# An antibody Fv against a DUF4180 domain

The binder covers a largely helical surface of a DUF4180 domain-containing protein from Paracoccaceae. Charged and polar side chains mix there with exposed hydrophobic ones, and the patch runs into the C-terminal tail. All structures and binding effects described here are computed, not measured.

Target sequence: MKSTVYLVVEPIQIIASDLAMNVQEYDPSAKVLIALTLKEGSEILESHAAVRLAFVHADPSAFAGSILARALSNRGAQVIFTGDAAERKDSGIFVLQRPFSAQTTAAALQRAEMSERA

Starting Fv: VH: QVQLQESGPGLVKPSETLSLTCTVSGYSIGPVQNWGWIRQPPGKGLEWIGSIFGSGSANYNPSLKTRVTISVDTSKNQFSLKLSSVTAADTAVYYCARIAGLYDEETGRFFFTVDIWGQGTMVTVSS VL: QSALTQPPSASGSPGQSVTISCTGTSSDIRSLDYVSWYQQHPGKAPKLMIYEASRRLSGVPDRFSGSKSGNTASLTVSGLQAEDEADYYCSSTTSSDNIVFGGGTKLTVL

The two are predicted to dock like this:
Amino acid sequence: MKSTVYLVVEPIQIIASDLAMNVQEYDPSAKVLIALTLKEGSEILESHAAVRLAFVHADPSAFAGSILARALSNRGAQVIFTGDAAERKDSGIFVLQRPFSAQTTAAALQRAEMSERA
Amino acid sequence: QVQLQESGPGLVKPSETLSLTCTVSGYSIGPVQNWGWIRQPPGKGLEWIGSIFGSGSANYNPSLKTRVTISVDTSKNQFSLKLSSVTAADTAVYYCARIAGLYDEETGRFFFTVDIWGQGTMVTVSS
Amino acid sequence: QSALTQPPSASGSPGQSVTISCTGTSSDIRSLDYVSWYQQHPGKAPKLMIYEASRRLSGVPDRFSGSKSGNTASLTVSGLQAEDEADYYCSSTTSSDNIVFGGGTKLTVL
């Protein structure tokens, strides 16, 4: 079975690991890639053709201009912001606020999936 | 591309146990995923039966709770419904479903919606 | 007791708008901000159309819209088409984490 690939961009390693663990509780077959920066995230994607969704700890404006944003967009990947970004219903921005739990991570993933299902 | 398929006998005798299985394809059942059963008597509305998380934690409609058991088998990627001591009133189309949990940051509460429906299977309770 | 009340029927002519209400009548309902709407054609399974009171599921035409005011959630179908003739159900979450459905509304396109 081919695993679904997720990306976590989070500068704090223990937080990134906790989030990756929560993703695997949601999708037991998930492969979760971890990057500490937007730049590292884009470099990791050079060796991964498919990514379903990325959690990104960044300001949405800074992310929008990044190489990573373009790489994710080219793959059709969804983005959930985990920083201080406010969720805006009319802008389509998805947010997952602290503290993260398996349940709140699952809810964020489901919300993103529901908005993108054909 | 998640798909749900109900299976089980279409005819059950009164006082016996109604038993249905839902097979999930295109998606692996994880411990925090919520899976449910809904029924609809002919010509009538929808009635919630209950749900189960992949971890095995179940929640039942209080009006059916004494007769209902929902279970999950992650090794087969299936979940099931048993309804004991059936009568003609239990005749309905039975749907299995995926239940989405939506988190409200302001209240810290979860709210549930029926995200994906199976196609339904008719179960008739008759001698 | 039923926690969600819907009118049993609604009707409109092609091209018109029709609004179906879903009224919470019990303190057992956690919030109408999380009402869902389902469409069911005869002989078919229901399908989710609207969640969180106003969010359309991907692939649902934008002529379907949801709103909430006070104790009432509303589904509005604008630019009514023959294929919109169906039963429509609302749902919400109870204080015991169960789902409750409204009684359903049969929408007829005249």
């Amino acid at each position: 079975m081919k695993s679904t690939v997720y990306l976590v961009v989070e500068p704090i390693q223990i937080i990134a690991s906790d989030l990756a663990m929560n993703v695997q509780e949601y999708d037991p077959s998930a492969k979760v890639l971890i990057a500490l920066t937007l730049k590292e995230g884009s470099e990791i994607l050079e060796s991964h053709a498919a990514v379903r969704l990325a959690f990104v700890h960044a300001d949405p404006s800074a992310f929008a201009g990044s190489i990573l944003a373009r790489a994710l967009s080219n793959r059709g990947a969804q983005v959930i912001f985990t920083g201080d970004a406010a969720e805006r219903k009319d802008s389509g921005i998805f947010v997952l606020q602290r503290p993260f739990s398996a349940q709140t991570t699952a809810a964020a993933l489901q919300r993103a999936e529901m908005s993108e299902r054909a | 591309q998640v798909q749900l398929q109900e299976s089980g006998p279409g005819l059950v005798k009164p006082s016996e146990t109604l038993s249905l299985t839902c097979t999930v394809s295109g998606y692996s059942i994880g411990p925090v995923q919520n899976w449910g059963w809904i029924r609809q008597p002919p010509g009538k509305g929808l009635e919630w039966i209950g749900s189960i998380f992949g971890s095995g934690s179940a929640n039942y409609n209080p009006s059916l709770k004494t007769r209902v058991t929902i279970s999950v088998d992650t090794s087969k990627n299936q979940f099931s419904l048993k309804l004991s001591s059936v009568t003609a009133a239990d005749t309905a189309v039975y749907y299995c479903a995926r239940i989405a949990g939506l988190y409200d940051e302001e209240t810290g509460r979860f709210f549930f919606t029926v995200d994906i429906w199976g196609q339904g299977t008719m179960v008739t309770v008759s001698s | 007791q039923s926690a969600l009340t819907q009118p049993p029927s609604a009707s409109g002519s092609p091209g018109q708008s029709v609004t179906i209400s879903c009224t919470g009548t019990s303190s057992d309902i956690r919030s109408l901000d999380y009402v869902s709407w389902y469409q069911q054609h005869p002989g078919k399974a229901p399908k989710l159309m609207i969640y969180e009171a106003s969010r359309r599921l991907s692939g649902v035409p934008d002529r379907f819209s949801g709103s909430k005011s006070g104790n009432t959630a509303s589904l509005t179908v604008s630019g009514l088409q023959a294929e919109d003739e169906a039963d429509y159900y609302c749902s919400s979450t109870t204080s015991s984490d169960n789902i409750v459905f409204g009684g359903g509304t049969k929408l007829t396109v005249l």

Numbering is sequential along each chain, not by an antibody scheme. Each mutant is made from and compared with the reference, the best design so far, initially the starting Fv.

## 1. Light-chain Tyr51Val

With Tyr51Val in place, the binder is predicted to roughly match the reference, which is retained. Tyrosine and valine both pack against target Met114 from this framework position. Light-chain Leu57 loses that methionine while heavy-chain Asp115 gains it. A smaller hydrophobic side chain seems sufficient here.

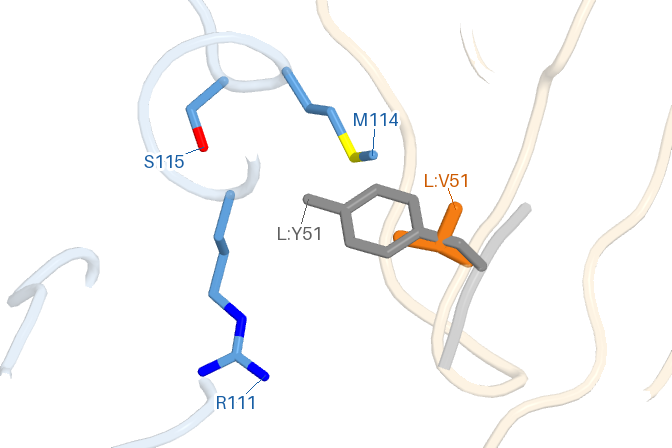
Light-chain Tyr51Val beside target Arg111, Met114 and Ser115, with the old side chain gray, the new one orange and target residues blue. In every panel, a dashed line is a polar contact in that particular model; the text follows the consensus of the predictions, so the two can differ.

## 2. Heavy-chain Phe110Val

Should Phe110Val be made, recognition of the target is expected to deteriorate sharply. In CDR-H3, the phenylalanine rests against target Gln103 and Thr104. Valine may be too short to cover them, but the mutant cannot be placed reliably on the target, so its contacts are unknown.

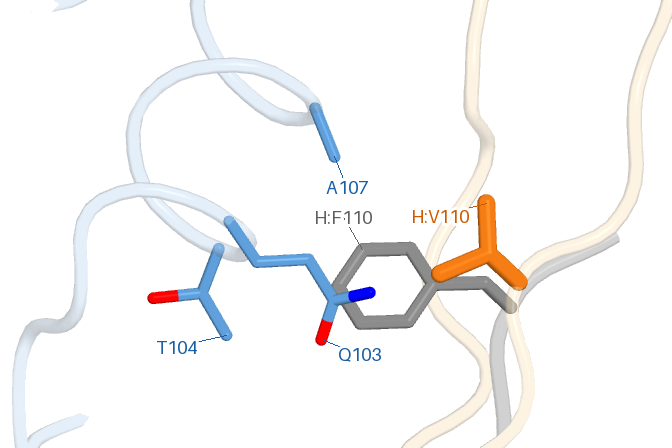
Heavy-chain Phe110Val with target Gln103, Thr104 and Ala107.

## 3. Heavy-chain Phe110Lys

The Phe110Lys mutant's affinity is estimated to be far lower than that of the reference. Again, no trustworthy binding arrangement emerges. Lysine has length but is flexible and charged, so the two substitutions together suggest that this patch needs a broad, nonpolar face.

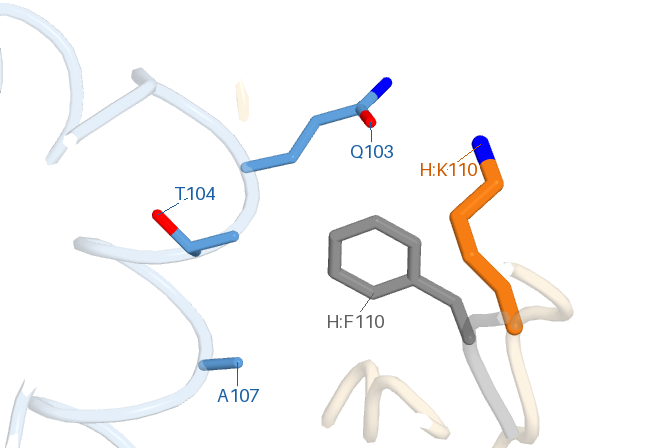
Heavy-chain Phe110Lys near target Gln103, Thr104 and Ala107.

## 4. Light-chain Glu52Lys

With Glu52Lys, the binder appears in the model to underperform the reference. The CDR-L2 glutamate forms a salt bridge with target Arg111, whereas lysine finds no stable partner. Heavy-chain Leu102 begins to pack against that arginine, but evidently cannot make up for the missing charge pair.

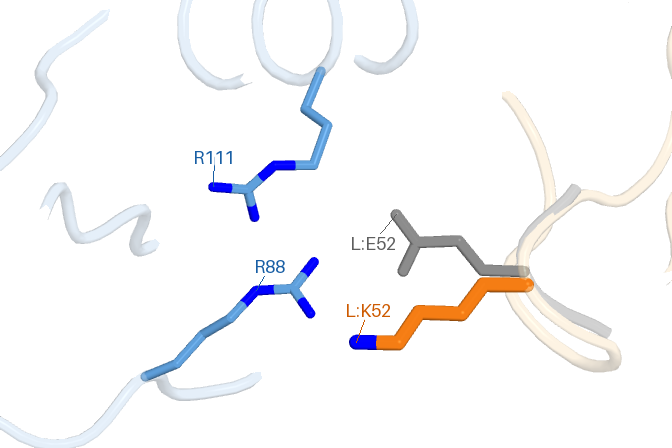
Light-chain Glu52Lys with target Arg88 and Arg111.

## 5. Light-chain Ser58Gly

Should Ser58Gly be made, predicted recognition improves, and this mutant becomes the reference. The CDR-L2 serine lies against target Glu116 and Arg117 and hydrogen-bonds to the latter's backbone. Glycine gives up those contacts but keeps the backbone hydrogen bond with target Met114.

Neighbouring light-chain Gly59 now bonds backbone to backbone with target Arg117, and heavy-chain Ala100 packs against target Met114. Removing the side chain probably lets the loop fit the tail more closely.

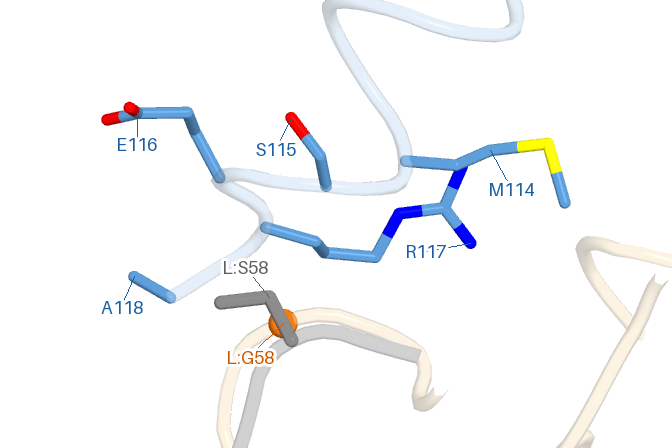
Light-chain Ser58Gly alongside target residues Met114 through Ala118.

## 6. Heavy-chain Ala100Val

The Ala100Val mutant's estimated affinity is lower than that of the reference. At this CDR-H3 position, valine keeps alanine's contact with target Met114 and also reaches target Gln110. However, heavy-chain Gly101 loses its backbone hydrogen bond to target Gln110, and heavy-chain Asp115 its backbone hydrogen bond to target Arg117. The added bulk may displace the loop.

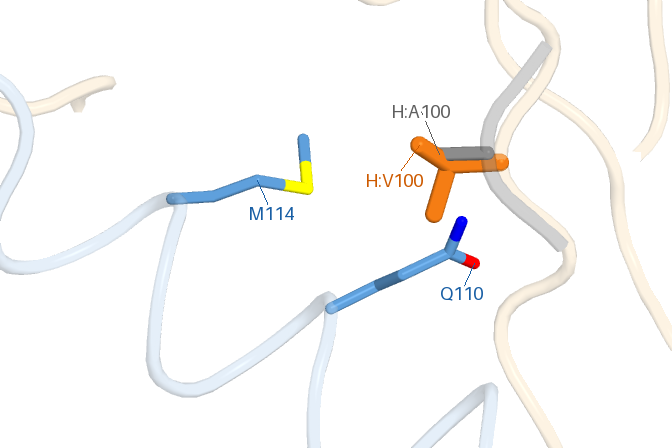
Heavy-chain Ala100Val with target Gln110 and Met114.

## 7. Heavy-chain Glu105Ser

With Glu105Ser in place, modelled binding is about level with the reference, which stays. The CDR-H3 glutamate touches target Gln97, while serine makes no lasting contact. Light-chain Arg55 picks up packing against target Lys89. The glutamate's contact seems dispensable.

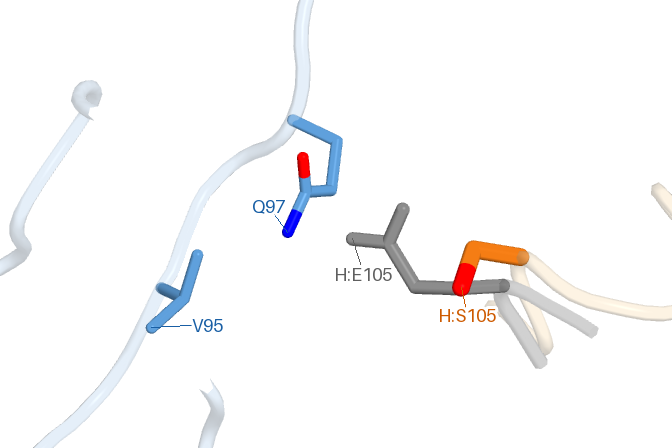
Heavy-chain Glu105Ser near target Val95 and Gln97.

## 8. Light-chain Gly58Ala

Should Gly58Ala be made, recognition is predicted to deteriorate. Alanine packs against target Ser115, Glu116 and Arg117, but the backbone hydrogen bonds from this position to target Met114 and from light-chain Gly59 to target Arg117 both disappear. Even a methyl group seems to obstruct the backbone pairing.

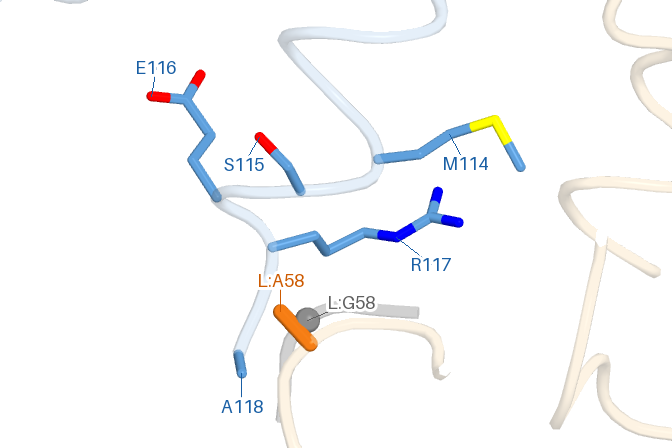
Light-chain Gly58Ala beside target residues Met114 through Ala118.

## 9. Light-chain Gly58Val

The Gly58Val mutant's computed affinity is below that of the reference. Valine retains the backbone bond to target Met114 and touches the target from Ser115 to Ala118. Yet, as with serine and alanine, light-chain Gly59 has no bond to target Arg117. That bond plausibly matters more than the extra packing.

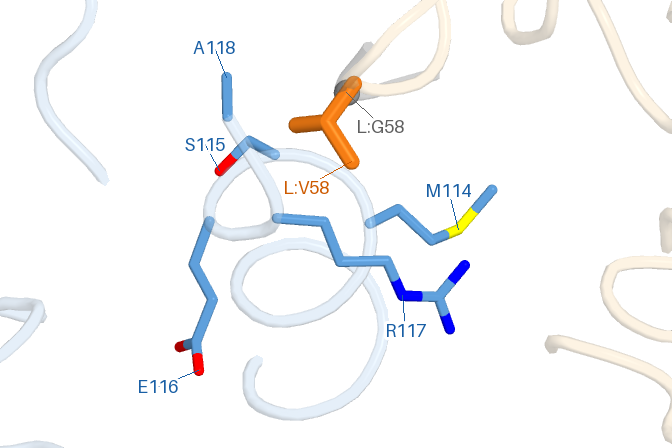
Light-chain Gly58Val next to target residues Met114 through Ala118.

## 10. Heavy-chain Gly30Tyr

With Gly30Tyr, the binder is expected to underperform the reference. The CDR-H1 glycine only grazes target Glu25 and Pro28, whereas tyrosine packs against target Tyr26, Asp27 and Pro28. In exchange, heavy-chain Pro31 loses target Glu25 and heavy-chain Val32 loses target Tyr26, suggesting that the ring pushes its neighbours out of place.

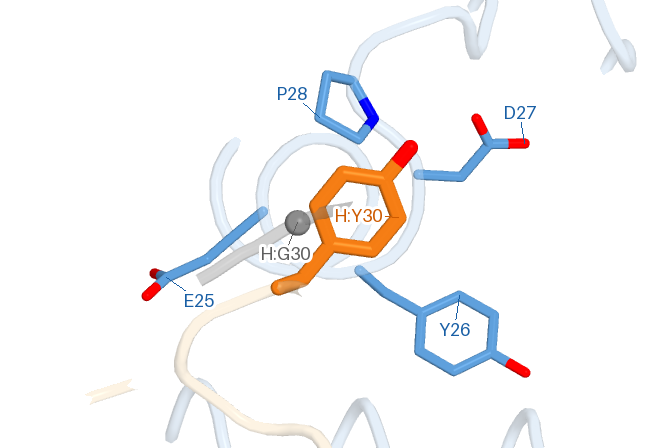
Heavy-chain Gly30Tyr with target Glu25, Tyr26, Asp27 and Pro28.

## 11. Heavy-chain Tyr27Trp

Should Tyr27Trp be made, recognition is expected to improve, so this mutant, which keeps light-chain Gly58, becomes the reference. The CDR-H1 tyrosine merely brushes target Asp27. Tryptophan packs against both that residue and target Tyr26, its larger ring probably spanning a gap without costing neighbouring contacts. Elsewhere, light-chain Arg55 no longer sits near the like charge of target Arg111.

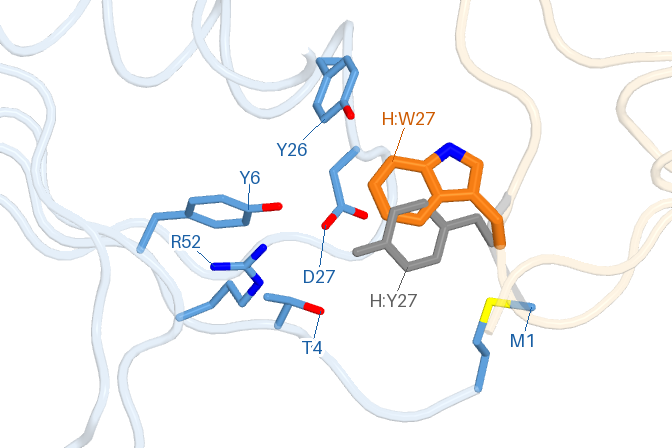
Heavy-chain Tyr27Trp among target residues including Tyr6, Tyr26 and Asp27.

## 12. Heavy-chain Tyr103Lys

The Tyr103Lys mutant's affinity is estimated to be lower than that of the reference. Like the CDR-H3 tyrosine, lysine packs against target Thr104 and hydrogen-bonds through its backbone to target Arg111. Its positive charge probably suits that arginine poorly. Like charges also draw together elsewhere: heavy-chain Glu105 with target Glu87, and light-chain Arg55 with target Arg111.

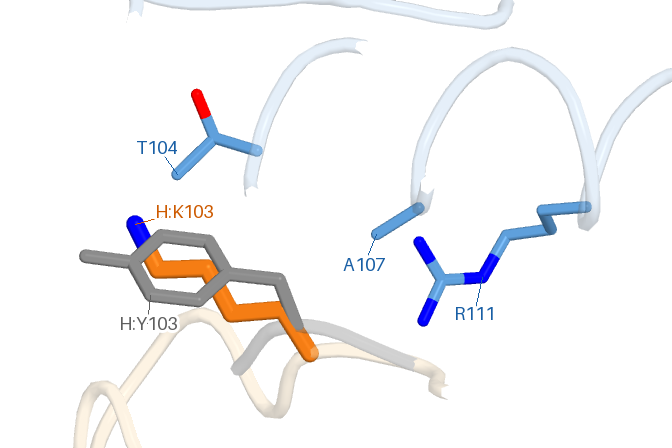
Heavy-chain Tyr103Lys with target Thr104, Ala107 and Arg111.

## 13. Heavy-chain Gly26Met

With Gly26Met in place, the binder is predicted to perform much like the reference, and the substitution is not kept. The CDR-H1 glycine has no consistent target contact, and methionine only skims target Met1, probably burying too little surface to matter.

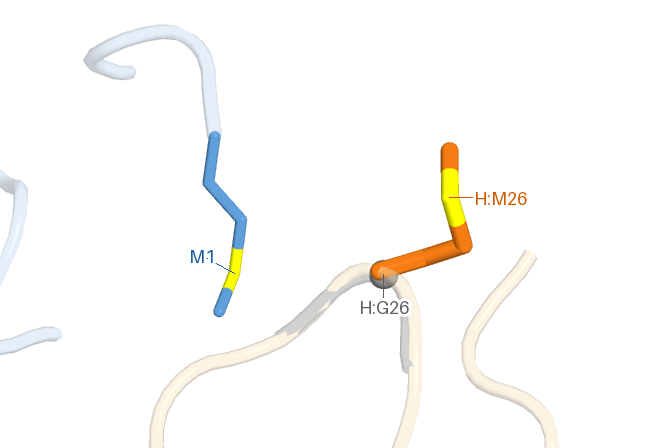
Heavy-chain Gly26Met near target Met1.

## 14. Heavy-chain Ala100Gln

Should Ala100Gln be made, modelled recognition deteriorates greatly. Glutamine keeps alanine's packing against target Met114 and adds both packing and a hydrogen bond with target Gln110. These contacts do not explain the drop, though the valine result likewise suggests little room for a larger side chain.

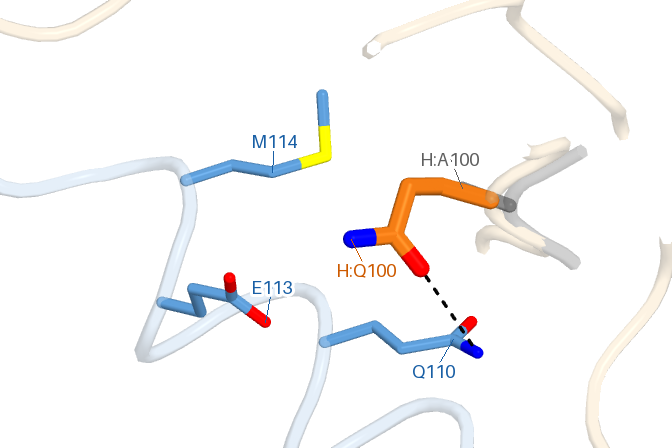
Heavy-chain Ala100Gln with target Gln110, Glu113 and Met114.

## 15. Heavy-chain Tyr103Asp

The Tyr103Asp mutant's estimated affinity is higher than that of the reference, which it replaces. Aspartate gives up tyrosine's packing against target Thr104, keeps the backbone hydrogen bond to target Arg111 and adds a salt bridge to it. Heavy-chain Glu105 loses target Gln97, as it also does in the lysine mutant, so charge is the likelier reason for their opposite outcomes.

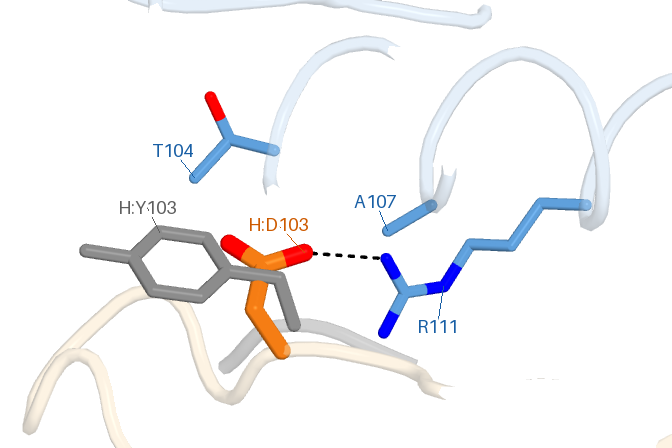
Heavy-chain Tyr103Asp beside target Thr104, Ala107 and Arg111.

## 16. Light-chain Tyr51Asn

With Tyr51Asn, the binder appears in the model to fall far short of the reference. Asparagine scarcely reaches target Met114, which tyrosine packs against. Light-chain Leu57 also loses that methionine, and light-chain Arg55 loses a salt bridge with target Asp90. Since valine is tolerated in the starting Fv, the likely problem is a small polar group facing a hydrophobic partner.

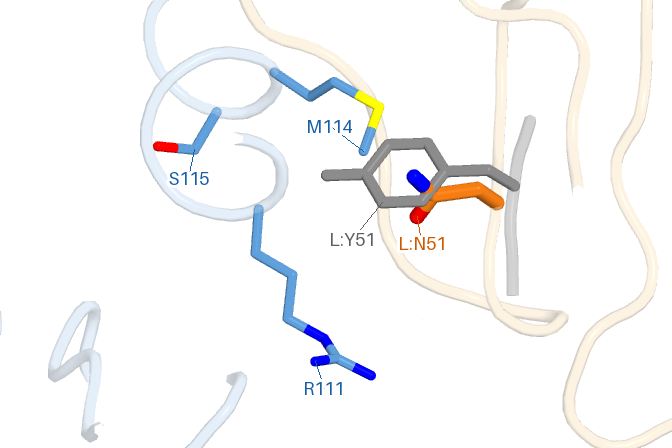
Light-chain Tyr51Asn with target Arg111, Met114 and Ser115.

## The resulting design

The best design combines light-chain Ser58Gly with heavy-chain Tyr27Trp and Tyr103Asp. It is predicted to bind far better than the starting Fv, with a confidently modelled interface.

Final Fv: VH: QVQLQESGPGLVKPSETLSLTCTVSGWSIGPVQNWGWIRQPPGKGLEWIGSIFGSGSANYNPSLKTRVTISVDTSKNQFSLKLSSVTAADTAVYYCARIAGLDDEETGRFFFTVDIWGQGTMVTVSS VL: QSALTQPPSASGSPGQSVTISCTGTSSDIRSLDYVSWYQQHPGKAPKLMIYEASRRLGGVPDRFSGSKSGNTASLTVSGLQAEDEADYYCSSTTSSDNIVFGGGTKLTVL

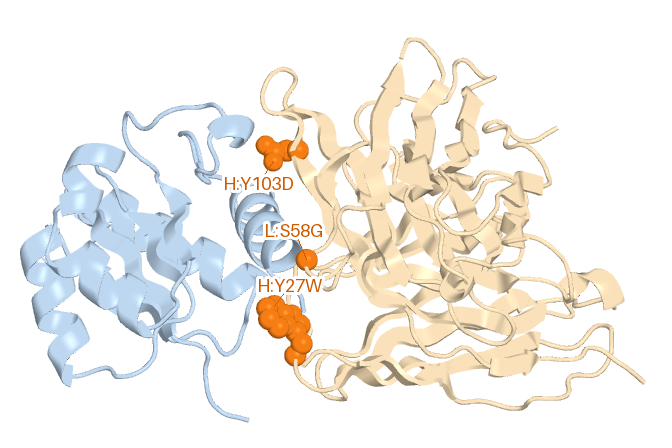
The whole final complex, with the target pale blue, the binder pale orange and side chains that differ from the start as orange spheres.

## What this target wants from a binder

The predictions favor acidic partners for target Arg111, supplied by light-chain Glu52 and heavy-chain Asp103; lysine is best avoided at both. Heavy-chain Arg98 and Asp115 form further salt bridges with target Glu113 and Arg117, though neither is tested by substitution.

Around target Met114, they favor a hydrophobic residue at light-chain 51, rather than asparagine, and a small alanine at heavy-chain 100, rather than valine or glutamine. Glycine at light-chain 58 appears to let the backbone pair with the target's tail.

Aromatic rings are favored at heavy-chain 110, where phenylalanine covers target Gln103 and Thr104, and at heavy-chain 27, where tryptophan meets target Tyr26 and Asp27. Heavy-chain 30 does better as glycine than tyrosine, while heavy-chain 26 and 105 tolerate the substitutions tried. Above all, the predictions argue against added bulk that displaces existing backbone bonds or neighbouring contacts.